# Substitutions in an antibody Fv against a UPF0033 protein

The surface this antibody covers is a patch of loops flanked by strands and helices on a UPF0033 domain-containing protein from Bacillales. All structures and effects described here come from comparing computer-predicted complexes, and none is measured.

Target sequence: MTARIEPDHTYDAGPTGCGELIMNLFLTMKKMRNEQVIKVISYDPGAREDIPAWCRLQNHLLLKREDEGKVSQYYIQKKMSHR

Starting Fv: VH: QVQLVQSGAEVKKPGASVKVSCKASGYTFTTYGINWMRQAPGQGLEWMGWIYTSSGIAKYADKFQGRVTFTLDTSISTAYMELSRLRSDDTAVYYCARLRRYQNGFAYWGQGTLVTVSS VL: DVVMTQSPLSLPVTLGQPASISCRSSQSLEDFFGNINLHWYLQKPGQSPQLLIYKASNRASGVPDRFSGSGSGTDFTLKISRVEAEDVGVYYCMQKDETSVTFGQGTKLEIK

Modelled complex:
């Protein structure tokens, strides 16, 4: 049985555009402990490009992306920033 | 400045449908969702759901699931709420509203649309 | 569903005196990151609701400083330090979580 990812937190962005979503996600993740996982639910089509790019920029790990129609879900693990 | 302007009052018979419009101005329409609330005479506020203007995805409160439909015409920055199979207890003022930035409450409300359902 | 309970439901107040409105939620409104997703609105007679306080304690633009909000967890309070005639109306607390929006029953403030 493939291991199921159990998020430590869930952020449902609701009717929020990607710019505000990314800002909220940044602020939310600052409060997370390293290695914790957040599940992000987005209703914005731009999230498919913006969230993975943001994860790379912040050096966080995008564990998984799931799509259900126009809704996309992202499992992001916070990584310690150093050096 | 942000404005939400709704369509005028309606009188309907039980079993009919009503469609209320909400025209937005003063911001980029597709950057925020439109929420719908209603208020029966002498009663409190009740949330009906939202529609995200960028994607057209809607969420409905459980009480209204199956009877309410939210739609958009983005070319005229307008959202619509349609409530079907009207009953007398659907008599209410219907409001559209938009959240403040960062989801800091509903800062912008339409003027309200009275829908009266009577025989 | 989150239940929001206000008290009192009717609040007659003498002009110039303080007023206090309580709001209790059936579950904590504090999220993991310390945001308190509780908001207050005033609906003046014949008008749409207007935002007074967002996230428990922040005054919305243009709201006089005689209005203040406080509380955490499940217990919240809106205070008016000195009631003015223009403060007449119905006050609502509201919670917004990931899936729903719930208003309190309302508190009707009147000048006695």

Antibody residues are labelled heavy or light and numbered sequentially along each chain. Each design is compared with its parent, the best design so far.

## Heavy G33E

Q: Heavy G33, in CDR-H1, forms a backbone-to-backbone hydrogen bond with target P15. Is G33E predicted to weaken binding?

A: Yes, greatly, and the parent stays. The variant has no reliable pose. Glycine probably lets the two backbones approach closely, leaving little room for a side chain.

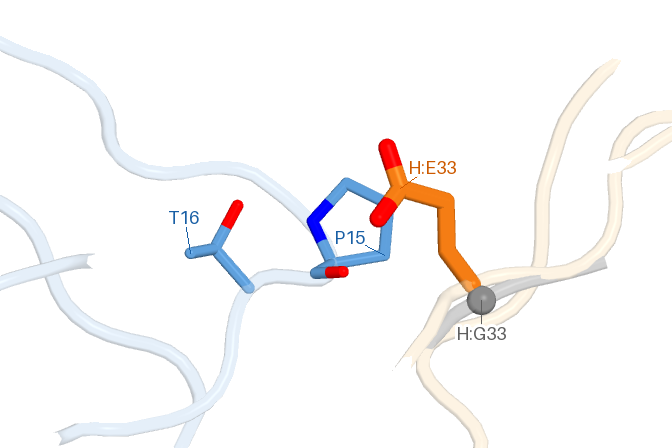
Heavy G33E is laid onto the parent's pose near target P15 and T16, with the old residue gray, the new one orange and the target blue. Each close-up shows one of several predicted models, with close polar atoms joined by dashes; the discussion ignores those that don't recur across predictions.

## Light G34W

Q: Light G34, in CDR-L1, only grazes target K31. Does G34W leave predicted binding better or worse than the parent's?

A: Neither; it looks about equal, so the substitution is not kept. The tryptophan rests against target K31, and light F33 gains contact with target Y11. Added contact alone does not guarantee a better design.

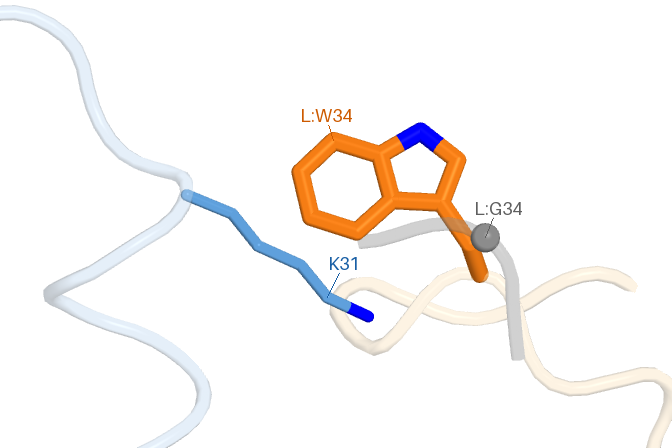
Light G34W is shown beside target K31.

## Heavy W50F

Q: Heavy W50, in CDR-H2, lies against target G14, P15 and Y43. Indicate whether W50F raises, lowers or preserves predicted binding.

A: It lowers it sharply, and tryptophan stays. The modelled complex is too uncertain to read. Phenylalanine is aromatic, but its single ring may be too small to span both target loops.

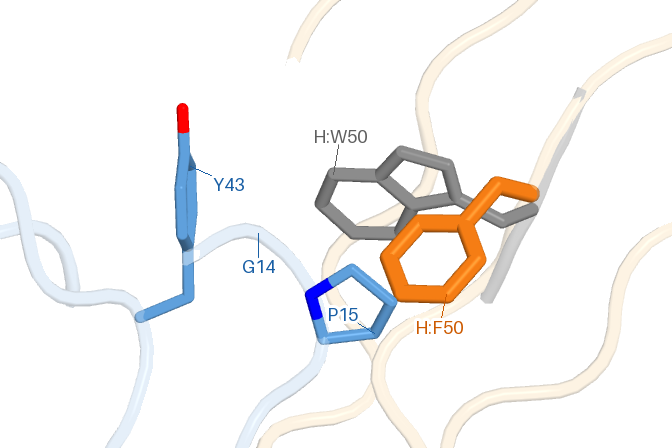
Heavy W50F is laid onto the parent's pose beside target G14, P15 and Y43.

## Heavy W50M

Q: Heavy W50M puts a flexible, hydrophobic chain where the indole meets target G14, P15 and Y43. Does it weaken modelled binding?

A: Yes, severely, and it is dropped. No dependable pose emerges. Hydrophobicity alone seems unable to replace a flat ring face, which suits glycine and proline surfaces.

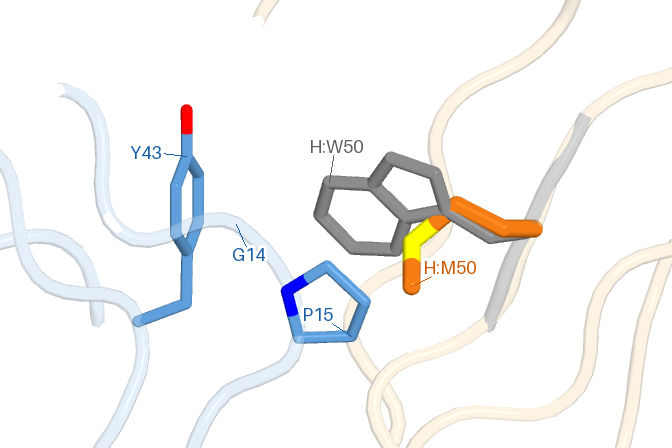
Heavy W50M is overlaid on the parent's pose with target G14, P15 and Y43.

## Heavy I57T

Q: Heavy I57, in CDR-H2, touches target Y43, K70 and V71. Is I57T expected to bind better or worse than the parent?

A: Worse, so isoleucine remains. The variant's placement is uncertain. Threonine keeps the branched shape but is shorter and more polar, probably a poorer match for the tyrosine ring and the lysine's hydrocarbon stem.

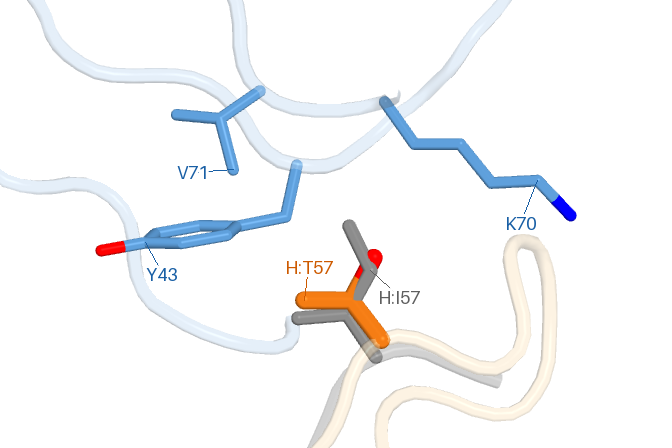
Heavy I57T is shown with target Y43, K70 and V71.

## Heavy W50I

Q: Heavy W50I swaps the rings covering target G14, P15 and Y43 for a branched aliphatic group. Does it raise, lower or preserve computed binding?

A: It lowers it by a wide margin, leaving the parent unchanged. The new contacts cannot be assigned reliably, but isoleucine likely lacks the reach and flatness of tryptophan.

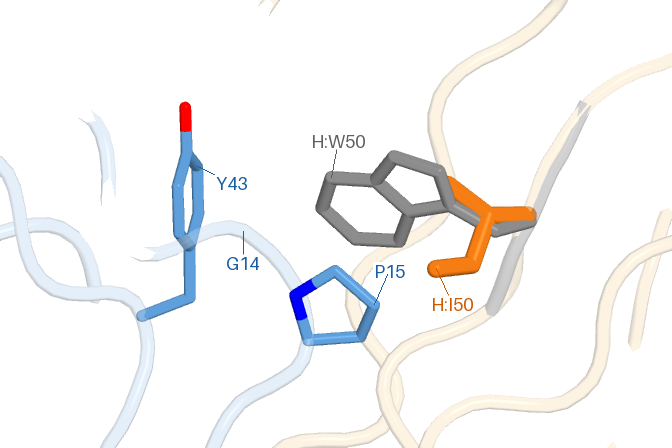
Heavy W50I is placed on the parent's pose near target G14, P15 and Y43.

## Heavy S54R

Q: Heavy S54, in CDR-H2, makes only glancing contact with target D44 and P45. Is S54R predicted to weaken binding?

A: No, it is predicted to strengthen it, and this design becomes the parent. Arginine forms a salt bridge with target D44 and lies against P45. Its length and positive charge probably engage an acidic group that serine scarcely reaches.

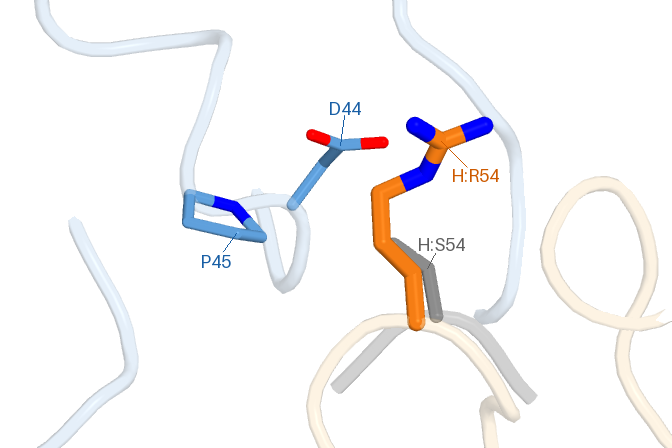
Heavy S54R is shown with target D44 and P45.

## Heavy I57Q

Q: In the current parent, heavy I57 contacts target Y43 and K70. Say whether I57Q leaves predicted binding better or worse.

A: Worse, and it is set aside. Glutamine still touches target Y43 but loses K70. Together with the threonine result, this suggests that the site prefers a nonpolar side chain.

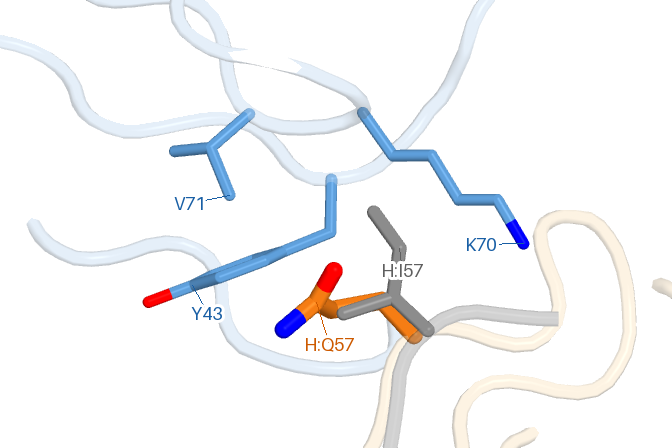
Heavy I57Q is shown near target Y43, K70 and V71.

## Heavy G33L

Q: Heavy G33 just brushes target P15 in this parent. Indicate whether G33L raises, lowers or preserves modelled binding.

A: It lowers it steeply, so glycine stays. The prediction yields no trustworthy arrangement. Since both a charged and a hydrophobic replacement fare badly, crowding is a likelier cause than charge.

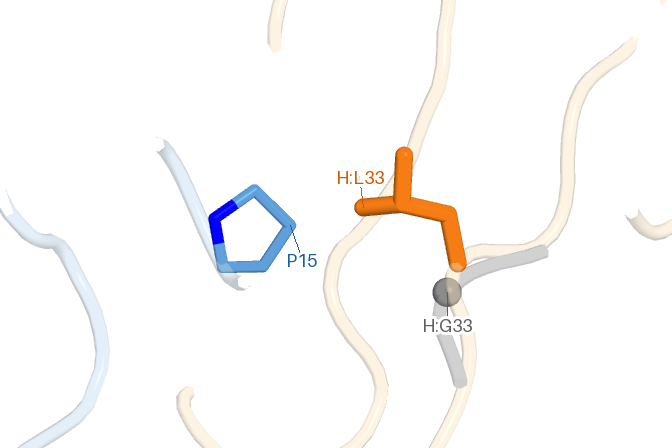
Heavy G33L is shown beside target P15.

## Heavy W50M again

Q: Heavy W50 still covers target G14, P15 and Y43. With heavy R54 present, does W50M weaken predicted binding?

A: Yes, again by a large margin, and the parent is retained. Once more the pose is unreliable. The arginine apparently cannot compensate for losing the indole.

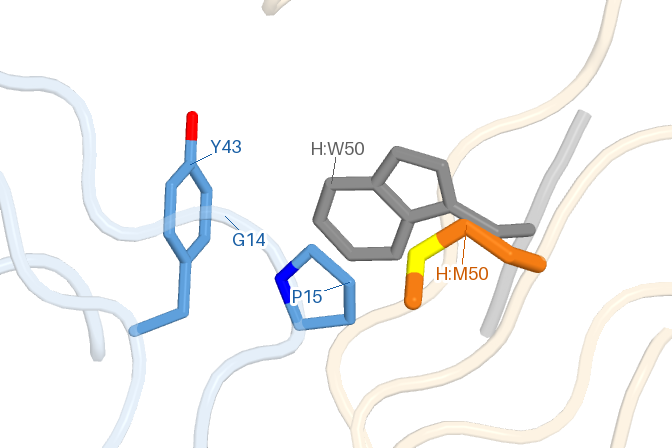
Heavy W50M is shown with target G14, P15 and Y43.

## Light F33Y

Q: Light F33, in CDR-L1, contacts target Y11, N24 and T28, and its backbone hydrogen-bonds to K31. Is F33Y expected to bind better or worse than the parent?

A: Neither; the two look about equal, and the parent stays. Tyrosine keeps the target T28 contact and the K31 bond but loses Y11 and N24. Those lost ring contacts may contribute little.

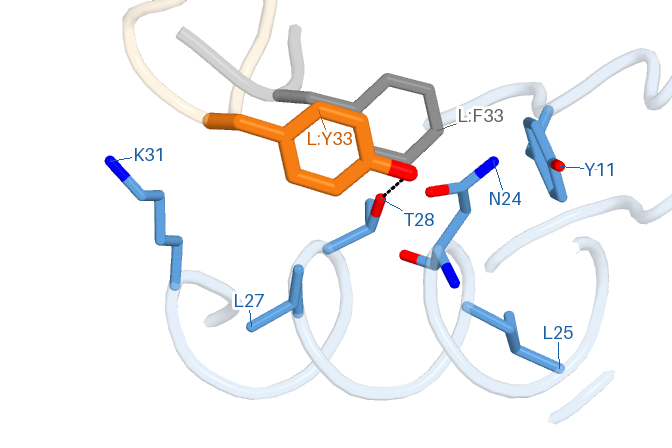
Light F33Y is shown among target Y11, N24, L25, L27, T28 and K31.

## Light F33V

Q: Light F33V replaces the ring touching target Y11, N24 and T28 with a small branched side chain. Does it raise, lower or preserve predicted binding?

A: It raises it, and joins heavy S54R in the parent. Valine sits against target L27, T28 and K31 and keeps the backbone bond to K31, while light F32 gains contact with that lysine. A compact residue may let the loop settle more snugly against the target helix.

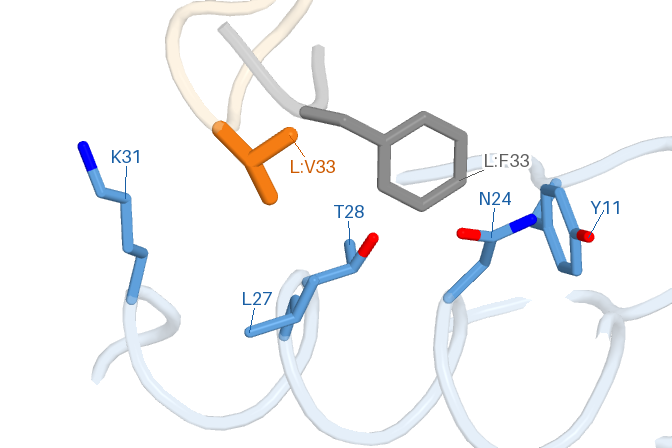
Light F33V is shown with target Y11, N24, L27, T28 and K31.

## Light G34V

Q: Light G34 now has no consistent contact with the target. Does G34V weaken computed binding?

A: No, it strengthens it in the prediction and is carried forward. Valine makes no lasting contact either, but other residues shift. Heavy Q103 gains a hydrogen bond to target T16, and light V33 picks up target Y11. The backbone bond to target K31 passes from light V33 to light F32, and heavy I57 loses target V71.

The effect appears indirect. Valine's branching close to the backbone may restrain CDR-L1 in a way that glycine and tryptophan do not, though the contacts cannot establish this.

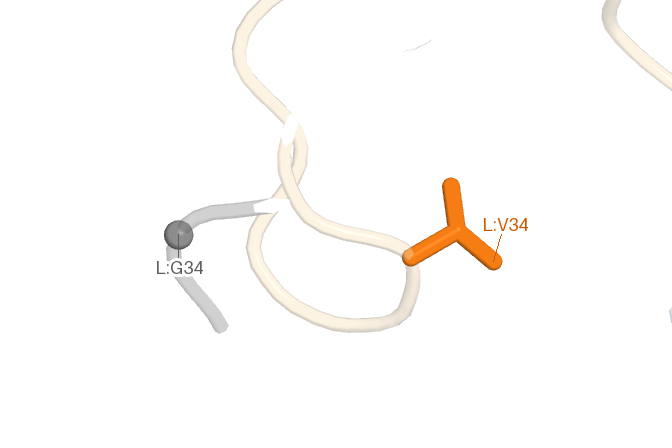
Light G34V is shown with the old binder laid onto the new pose and no target residue near enough to draw.

## Light V33L

Q: Light V33 now rests on target Y11 and T28. Say whether V33L leaves modelled binding better or worse than the parent's.

A: Worse, so valine stays. Leucine contacts target N24, L27 and T28 and makes a backbone hydrogen bond to K31, but loses Y11. Heavy Y52 gains a bond to the target T16 backbone, and heavy I57 regains target V71. These contacts do not readily explain the decline; the longer side chain may seat the loop less comfortably.

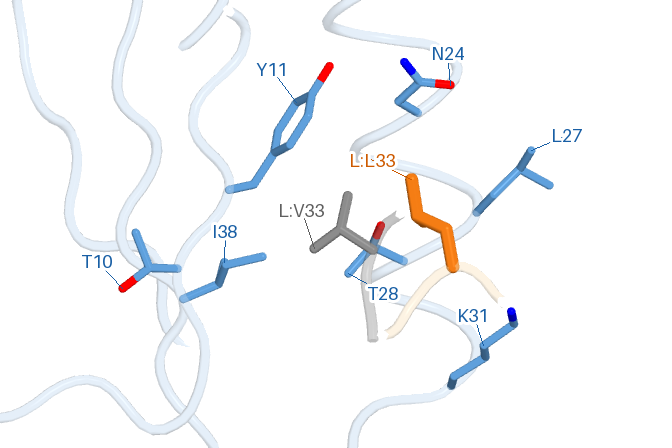
Light V33L is shown among target residues including Y11, N24, L27, T28 and K31.

## Heavy W50Q

Q: Heavy W50Q puts a polar amide where the indole meets target G14, P15 and Y43. Indicate whether it raises, lowers or preserves predicted binding.

A: It lowers it greatly and is not kept. Glutamine finds no stable contact with the target. Heavy Y52 and S55 lose their hydrogen bonds to the backbones of target G17 and Y43, respectively. Heavy Y102 leaves target M23, touching Y11 and A13 and bonding to the D12 backbone. This suggests that tryptophan also holds the surrounding interface in register.

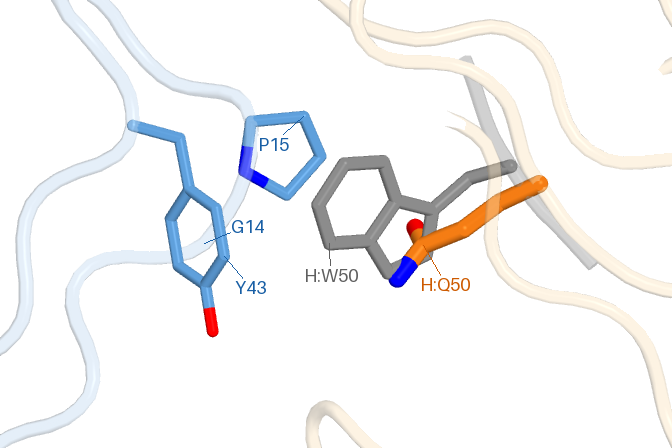
Heavy W50Q is shown with target G14, P15 and Y43.

## What this target wants from a binder

The best design combines heavy S54R with light F33V/G34V. It has a confidently modelled interface and is predicted to bind far better than the starting Fv.

Final Fv: VH: QVQLVQSGAEVKKPGASVKVSCKASGYTFTTYGINWMRQAPGQGLEWMGWIYTRSGIAKYADKFQGRVTFTLDTSISTAYMELSRLRSDDTAVYYCARLRRYQNGFAYWGQGTLVTVSS VL: DVVMTQSPLSLPVTLGQPASISCRSSQSLEDFVVNINLHWYLQKPGQSPQLLIYKASNRASGVPDRFSGSGSGTDFTLKISRVEAEDVGVYYCMQKDETSVTFGQGTKLEIK

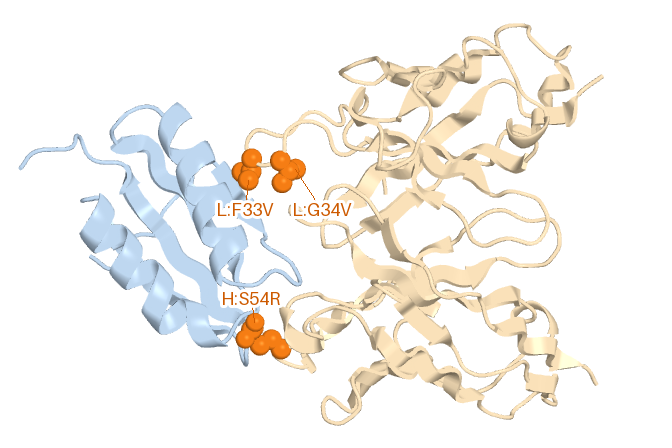
The whole final complex shows the target in pale blue and the binder in pale orange, with heavy S54R and light F33V/G34V as orange spheres.

The predictions favor an interface built around heavy CDR-H2: tryptophan at heavy 50 over target G14, P15 and Y43, a long, positive arginine at heavy 54 for target D44, and nonpolar isoleucine at heavy 57 against target Y43 and K70. In CDR-L1 they favor compact valines, at light 33 against target Y11 and T28 and at light 34, possibly to shape the loop.

Heavy Y52, S55, K59, Y102 and Q103 supply hydrogen bonds, while light F32 and E98 extend the contact surface. These positions are never varied, so their preferences remain untested.

The predictions argue against adding bulk to the glycine at heavy 33, replacing tryptophan with smaller residues at heavy 50, making heavy 57 polar, or lengthening valine to leucine at light 33.